# Side-chain changes in an antibody Fv modelled against a MOSC domain

The target was a MOSC domain-containing protein from Wenzhouxiangella sp.

Target sequence: MLKYVSLLETRAGGGSRQTGARLKDDGTILIEGHDLGPGVDVFLGAGMTEYEWALSIKPPGVRALKMALACDDDVLAALGQRFSGDASADLQPFLDSNDVPYEFWSRLGE

Starting Fv, with heavy (HC) and light (LC) chains each numbered sequentially: VH: QVQLQHSGGGLEQPGGSLRISCAASGFTSSFRYASWVRQAPGKGLQWVSTIILSNGETHYADSVRGRFTVSRDTSKNMVYLQMNSLRVEDTALYYCVKAMSDEQFWGQGTLVTVSS VL: DIQMTQSPATLSVSPGETVTLSCRASQSISSYLAWYRHKAGQAPMILVSGASTRASGAPARFSGSGYGTEFTLTITSLQSEDFAVYYCLQYKSKSSTFGQGTKVEVK

The predicted pose of the binder on its target:
């Protein structure tokens, strides 16, 4: 069973953009993103060049996610196969359309 | 495929009020802020306001502070601009701008006209 | 507010030329400067941030430079879509300010 899968990783123009999924010890899946570098702080004022966000899917939601994926074991592998690269943009709409519950948080920093 | 849709523009009298809105589709949790930028007829671009989506912090251009309020509804991926005490000089095409990473996504704008 | 002044106001050039647009800030903004292209009937497009970092999706013919109060945008080998108005934007302060624009038009 994978504990982490990278869904998107780009490096350009002195910055980076990363999206991945991890399986926590309590069975929660965390879909997380991290943006860093120039351009992140346009319209925000100097120094706000880091953005993080996460979608937290608790174990009942993980069961719903497995059903939506038609996946019976390695959910992170299934996410990686279906939602990598450009397809990573479809993941949150997929969760929404299949009524997979999740909690969202984000942080903007330097 | 991020798409921004504007609504709520139109004609209003000086001193009136109007609310315009911006809806986003796609992977909306990756947006960190939304901004409003306007262009009056025959004029250049003018930044109006920004809202930081993580904490709701807002910033305003001096010309609109105290009259305009930017707000968000994160459950509906909506951003609003409430415009009160409208003036003729508020007449403009209003763009919604959202950003993820170093990419910006701009709506096509909604026209607000303020005249007697 | 930080005032941004662009020059020239209008530039008449032919396709394929290389042009340089200027932007001056009323006080130091370090490198917190972005460049935009705005074609009539379209939304503005960010070209450069951080004074010199080309934005994702911006054509390689655009390059920015400068620090402090003086900034330039260079467009090599102008294409038909480059006849537009160009704006600089300071974002050092939380109150962002655009310049008044430089119109690049066909000669």
């Amino acid at each position: 069973m994978l504990k982490y899968v990278s869904l998107l990783e780009t490096r350009a123009g002195g910055g980076s953009r990363q999206t991945g999924a991890r399986l926590k010890d309590d069975g929660t899946i965390l879909i997380e993103g991290h943006d860093l570098g120039p351009g992140v702080d346009v319209f925000l004022g100097a120094g706000m060049t880091e953005y993080e966000w996460a979608l937290s899917i608790k174990p009942p939601g993980v069961r719903a996610l497995k059903m939506a994926l038609a996946c019976d074991d390695d959910v992170l592998a299934a996410l990686g196969q279906r939602f990598s690269g450009d397809a990573s943009a479809d993941l949150q709409p997929f969760l929404d359309s299949n009524d997979v519950p999740y909690e969202f948080w984000s942080r903007l920093g330097e | 495929q991020v798409q921004l849709q504007h609504s709520g523009g139109g004609l209003e009298q000086p001193g009136g009020s109007l609310r315009i809105s911006c809806a986003a589709s796609g992977f909306t949790s990756s947006f960190r802020y939304a901004s409003w930028v306007r262009q009056a007829p025959g004029k250049g671009l003018q930044w109006v306001s920004t809202i930081i989506l993580s904490n709701g912090e807002t910033h305003y251009a001096d010309s609109v502070r105290g009259r305009f309020t930017v707000s968000r509804d994160t459950s509906k991926n909506m951003v609003y601009l409430q415009m009160n005490s409208l003036r003729v000089e508020d007449t403009a095409l209003y763009y919604c701008v959202k950003a993820m990473s170093d990419e910006q996504f701009w709506g096509q704008g909604t026209l607000v006209t303020v005249s007697s | 507010d930080i005032q941004m002044t662009q020059s020239p106001a209008t530039l008449s050039v032919s396709p394929g030329e290389t042009v340089t647009l200027s932007c001056r800030a009323s006080q130091s903004i370090s490198s917190y400067l972005a460049w935009y292209r705005h074609k009539a009937g379209q939304a503005p497009m960010i070209l450069v941030s951080g004074a010199s970092t080309r934005a994702s999706g911006a054509p390689a013919r655009f390059s920015g430079s400068g620090y402090g109060t003086e900034f330039t945008l260079t467009i090599t080998s102008l294409q038909s879509e480059d006849f537009a108005v160009y704006y600089c934007l300071q974002y050092k302060s939380k109150s962002s300010t655009f310049g008044q624009g430089t119109k690049v038009e066909v000669k």

Every structure and binding outcome here is a prediction from a modelled interface, not a measurement.

## CDR-H1 and the cleft between the chains

Round 1 introduced HC F31->A, HC M100->N and HC S101->G, and the binder was predicted to bind less readily than the starting design, which remained the reference. The backbone of HC F31 had hydrogen-bonded to target Y51 (residues without HC or LC belong to the target). HC M100 and HC S101 had rested against R17, the serine also bonding to D35. The variant could not be placed reliably, leaving the cause open.

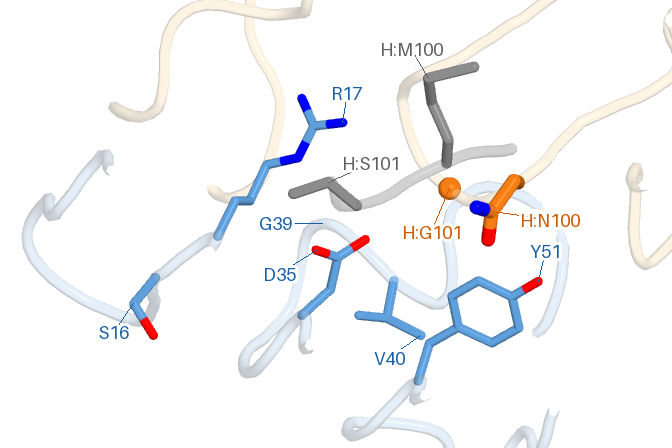
HC S101->G and HC M100->N near target R17, D35 and V40, with old side chains gray, new ones orange and target residues blue. Throughout, dashed lines are the polar contacts of just the one model drawn; some don't hold up in repeat predictions, and the text doesn't count them.

With HC F27->T, HC S29->N and HC T50->M, the round 2 binder had a weaker predicted grip. HC F27 had lain against W53 and A89, HC S29 had bonded to Y51 and Q92, and HC T50 to the backbone of F43. No dependable pose emerged, but losing an aromatic ring and two small hydroxyl side chains plausibly spoiled the fit.

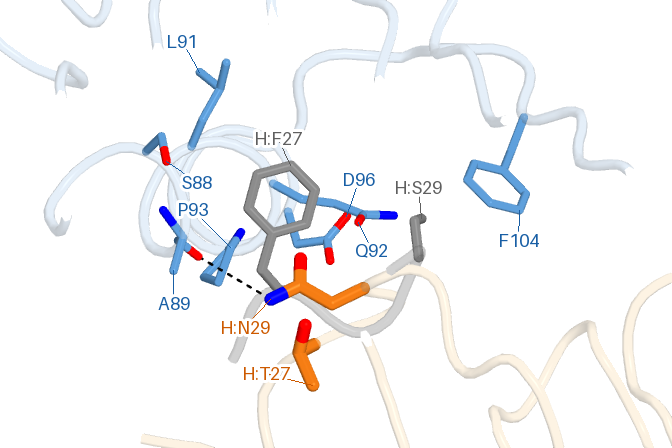
HC S29->N and HC F27->T near target A89, Q92 and F104.

According to the model, HC S35->R, HC T50->G and LC Y91->R in round 3 likely diminished binding greatly. HC S35 and HC T50 had lined a largely hydrophobic pocket holding F43, while LC Y91 had contacted D41, V42 and A46. The new pose was uncertain, though long, charged arginines would be expected to suit this enclosure poorly.

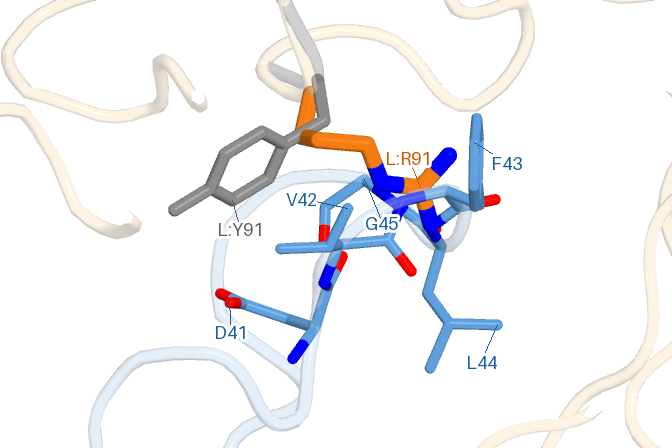
LC Y91->R, laid onto the earlier pose, beside target D41 to G45.

Evaluating HC F31->A alone in round 4 suggested poorer binding, with no reliable pose. Alanine can make the same backbone bond to Y51, so the contacts did not explain the loss. The ring may instead have supported the shape of CDR-H1.

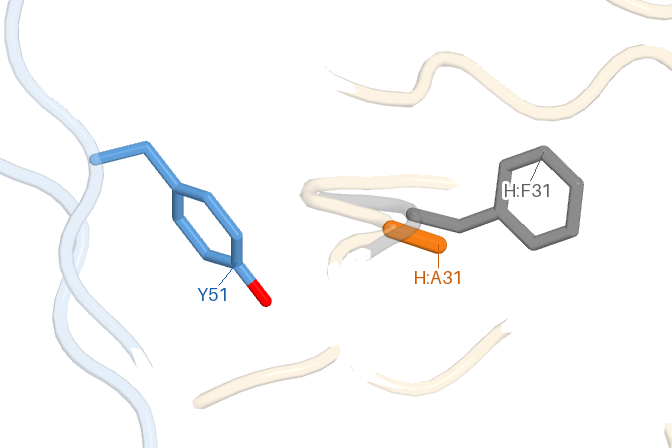
HC F31->A near target Y51.

Round 5 brought HC T28->L, HC I52->F and LC Y91->M, and the binder was predicted to bind far less readily. HC T28 had made a backbone bond to Q92, HC I52 had nestled against L44 and L108, and LC Y91 had covered D41 and V42. All the replacements were hydrophobic, so shape may have mattered, but no pose was firm enough to tell.

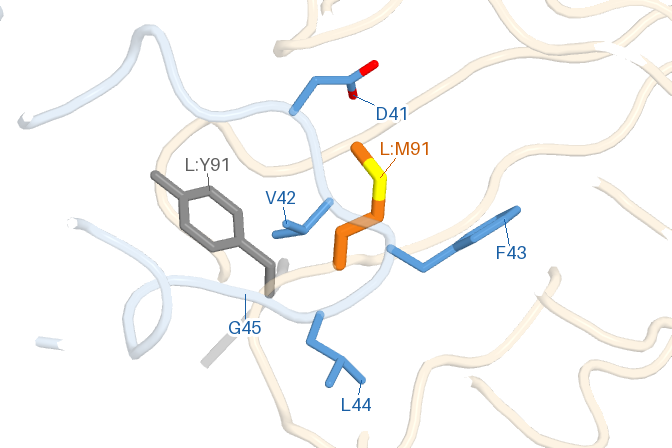
LC Y91->M beside target D41 to G45.

With HC S29->Y, HC E103->D and LC S96->Q, the predicted grip in round 6 was worse. HC S29 had bonded to Q92, HC E103 had formed a salt bridge with R17, and LC S96 had grazed F43. Crowding by the larger residues was possible, although the variant's position was unresolved.

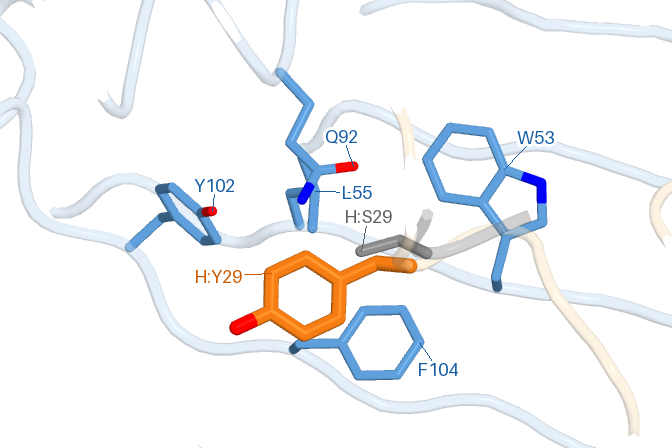
HC S29->Y among target W53, Q92 and F104.

## HC position 101 and the surrounding loops

By the model's account, HC S101->G alone in round 7 likely enhanced binding greatly, and it became the reference. Glycine gave up the serine's packing against R17 and D35 but kept the backbone bond to D35, while HC R32 gained a salt bridge to that aspartate. Removing the side chain probably made room or let CDR-H3 relax, a benefit apparently masked in round 1.

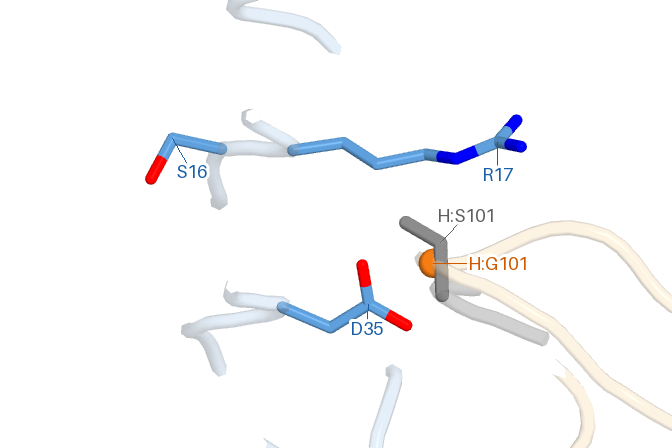
HC S101->G beside target S16, R17 and D35.

Assessing HC S29->L, HC S30->M and HC Y33->T in round 8 suggested much poorer binding. HC S29 had bonded to Q92, HC S30 had made only glancing contacts, and HC Y33 had spanned V42, F43 and L44. Threonine could hardly cover the same hydrophobic surface, but without a trustworthy pose this remained conjecture.

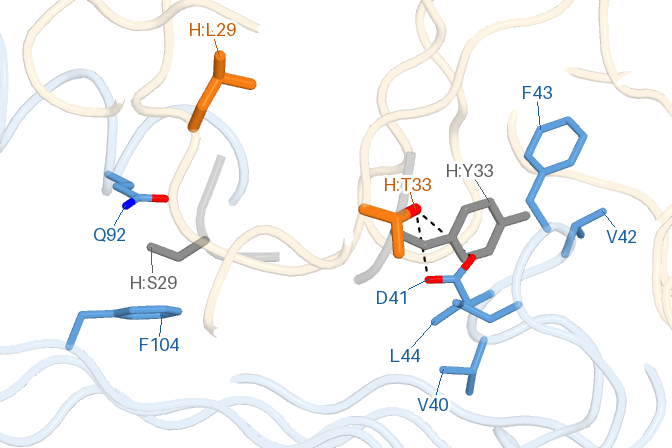
HC Y33->T and HC S29->L near target V42, F43, L44 and Q92.

Round 9 carried HC F31->E, LC R54->S and LC S93->H, and the binder was predicted to bind far less readily. HC E31 kept the backbone bond to Y51, and the LC positions were peripheral before and after. Elsewhere, HC T50 lost its bond to F43, and HC M100 and HC E103 let go of R17. A charge at HC position 31 may have disturbed the loops indirectly.

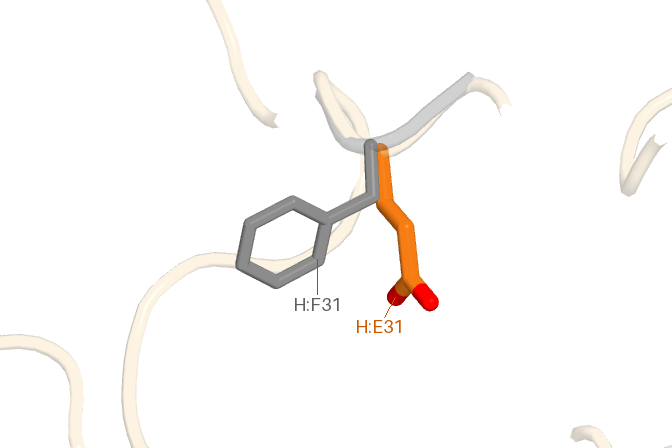
HC F31->E, with no target residue close enough to be drawn.

With HC Y33->F, HC S54->R and HC G101->L, the round 10 binder gripped worse in the model. HC F33 stayed against F43 and L44 but, lacking a hydroxyl, lost the bond to V42. HC R54 bonded to the backbone of S106, which the serine had simply touched. HC L101 spread across R17, D35 and G39, while HC R32 lost its bonds to G39 and V40. The broader contact did not translate into better predicted binding.

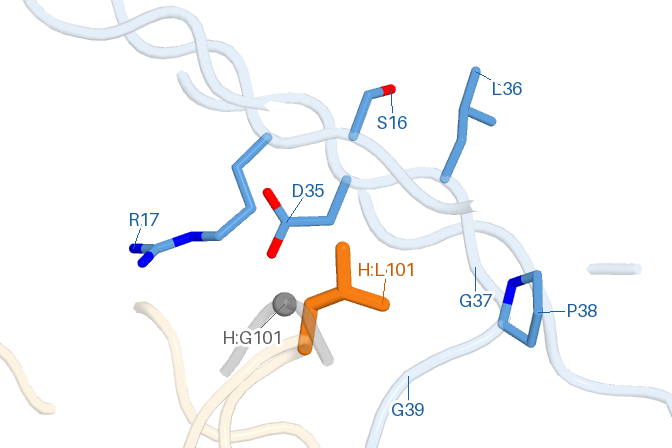
HC G101->L against target R17, D35 and G39.

The model indicated that HC F27->L, HC G101->R and LC K94->R in round 11 likely diminished binding sharply. HC L27 left W53, L55 and A89, touching only Q92 and P93. HC R101 bonded to T19 but brought its positive charge near R17, probably an unfavorable pairing. LC R94 remained marginal, and the contacts lost at F43 and R17 in round 9 vanished again.

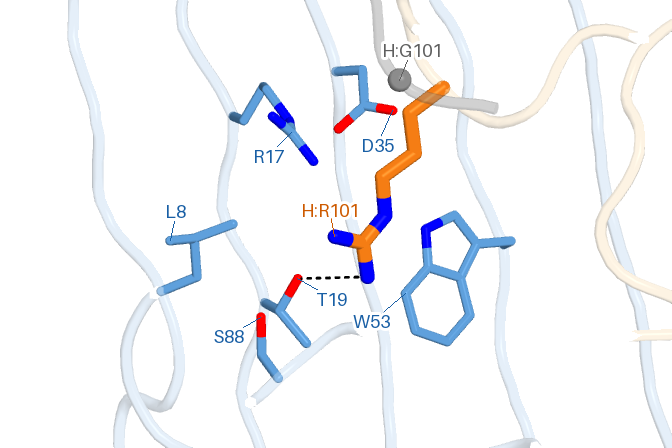
HC G101->R near target R17, T19 and D35, with the old binder laid onto the new pose.

## CDR-H3 and the light-chain face

Evaluating HC F31->L, HC E103->V and LC S96->T in round 12 suggested better binding, and all three entered the reference. HC L31 retained the backbone bond to Y51, and LC T96 pressed against F43, which serine had only brushed. HC V103 made no steady contact, so the salt bridge to R17 was dispensable here. The bridge from HC R32 to D35 also lapsed. Threonine's extra methyl may have filled the pocket better, but no mutation was isolated.

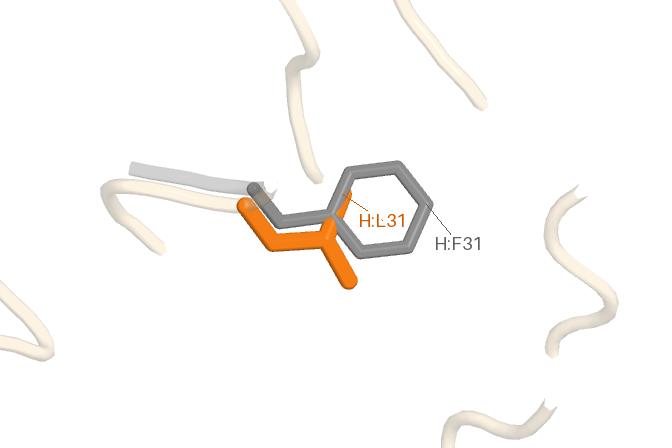
HC F31->L, with no target residue near enough to be shown.

Round 13 introduced HC S35->F, HC M100->E and LC K92->N, and the binder was predicted to bind far less readily. The original residues had contacted F43, R17 and the backbone of A46, respectively. Glutamate might have paired with R17, but no credible pose was found. Phenylalanine, like arginine in round 3, may have overfilled the F43 pocket.

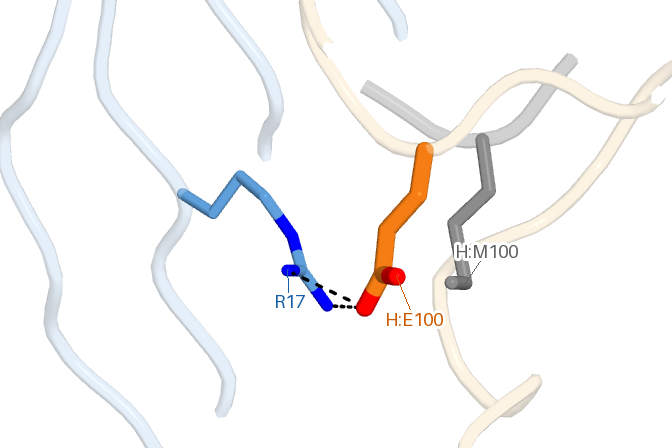
HC M100->E near target R17.

With HC S29->Y, HC M100->N and HC G101->S, the predicted grip in round 14 was much worse. HC Y29 added contacts with L55 and Y102 but lost the side-chain bond to Q92. HC N100 lay against R17 as methionine had. HC S101 bonded to V40 instead of D35, and HC R32 moved from G39 and V40 to D41. Given round 7, restoring serine probably contributed to the decline.

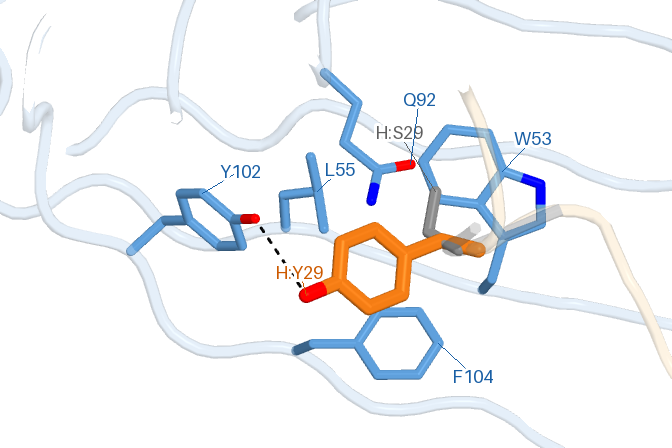
HC S29->Y among target W53, L55, Q92 and Y102.

From what the model showed, HC A99->S, HC M100->N and LC L33->V in round 15 likely enhanced binding, and this design became the reference. HC S99 bonded to D41, where alanine had made no steady contact, and HC N100 replaced packing with hydrogen bonds to R17. LC position 33 stayed clear of the target. HC R32 left G39 and V40 and regained its bridge to D35, despite nearing R17. The small polar groups plausibly suited this charged patch, although their separate contributions were unknown.

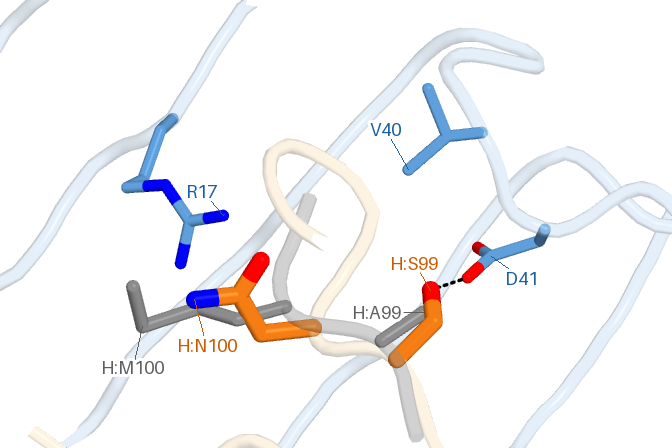
HC M100->N and HC A99->S near target R17, V40 and D41.

## CDR-H2 and the acidic patch

Assessing HC I52->N alone in round 16 suggested far poorer binding, and the variant could not be positioned with confidence. Isoleucine had sat against L44 and L108, where a polar amide would probably find no partner.

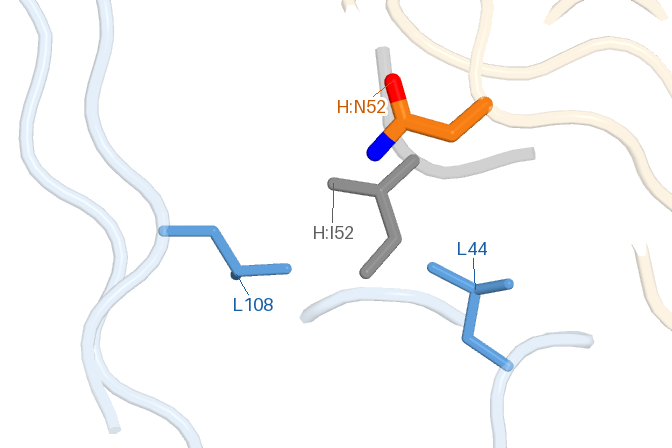
HC I52->N beside target L44 and L108.

Round 17 made the single mutation HC S99->N, and the binder was predicted to bind less readily. Asparagine leaned on V40 and lost the serine's bond to D41, while HC G101 lost its own bond to D41 and HC R32 packed less closely against D35 and D41. The short hydroxyl seemed to fit this network better.

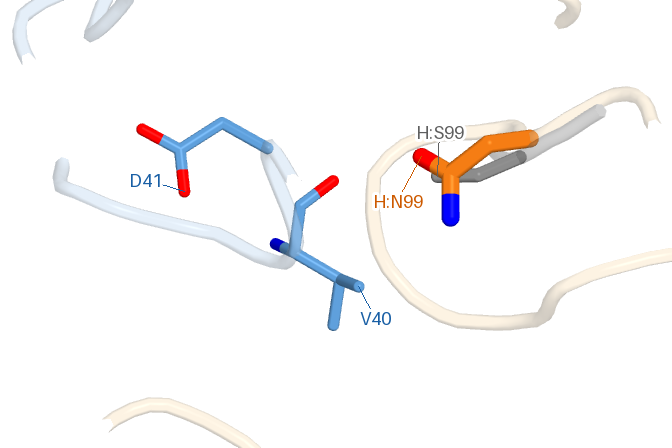
HC S99->N beside target V40 and D41.

With HC R32->K, HC L53->E and HC G101->P, the round 18 binder had a far weaker predicted grip and no settled pose. HC R32 had bridged both D35 and D41, HC L53 had made no steady contact, and HC G101 had bonded to V40 and D41. Lysine lacks arginine's forked head, and proline stiffens the backbone and removes its hydrogen-bond donor, so either could have broken the network.

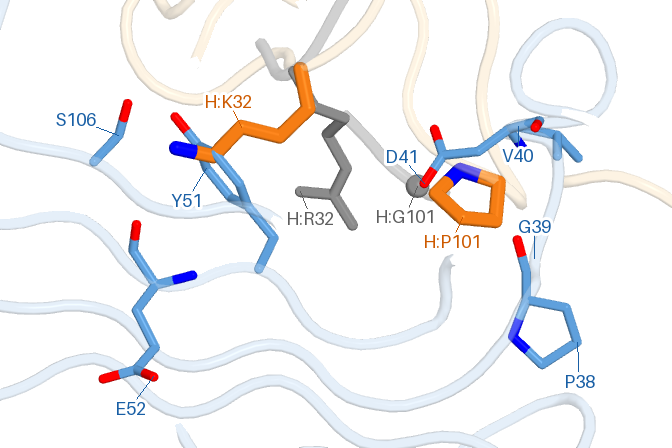
HC R32->K and HC G101->P, laid onto the earlier pose, near target V40, D41 and Y51.

## What the target asked of a binder

The best design came from round 15 and was predicted to bind far better than the start, with a confidently modelled interface. It carried HC F31->L, HC A99->S, HC M100->N, HC S101->G, HC E103->V, LC L33->V and LC S96->T.

Its sequence was: VH: QVQLQHSGGGLEQPGGSLRISCAASGFTSSLRYASWVRQAPGKGLQWVSTIILSNGETHYADSVRGRFTVSRDTSKNMVYLQMNSLRVEDTALYYCVKSNGDVQFWGQGTLVTVSS VL: DIQMTQSPATLSVSPGETVTLSCRASQSISSYVAWYRHKAGQAPMILVSGASTRASGAPARFSGSGYGTEFTLTITSLQSEDFAVYYCLQYKSKSTTFGQGTKVEVK

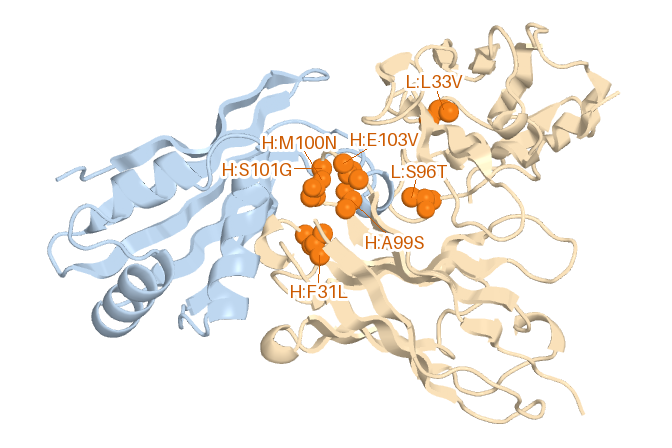
The whole complex, with the target pale blue, the binder pale orange and side chains that differ from the start as orange spheres.

The predictions favored enclosing F43 between the chains, with aromatic walls such as HC Y33, HC W47 and LC F98 and small side chains at HC S35, HC T50 and LC T96. Nearby, they favored hydrophobic HC I52 against L44 and L108, and LC Y91 against V42. In CDR-H1, they favored HC F27 against W53, small polar HC S29 at Q92, and a sizeable hydrophobic residue at HC position 31. At R17, D35 and D41, they favored HC R32 for salt bridges, HC S99 and HC N100 for hydrogen bonds, and glycine at HC position 101.

Single mutations argued against HC A31, HC N52, HC N99 and HC S101. Combined mutations suggested, less firmly, avoiding bulk or charge in the F43 pocket and larger side chains at HC positions 29 and 101, even where these added contacts.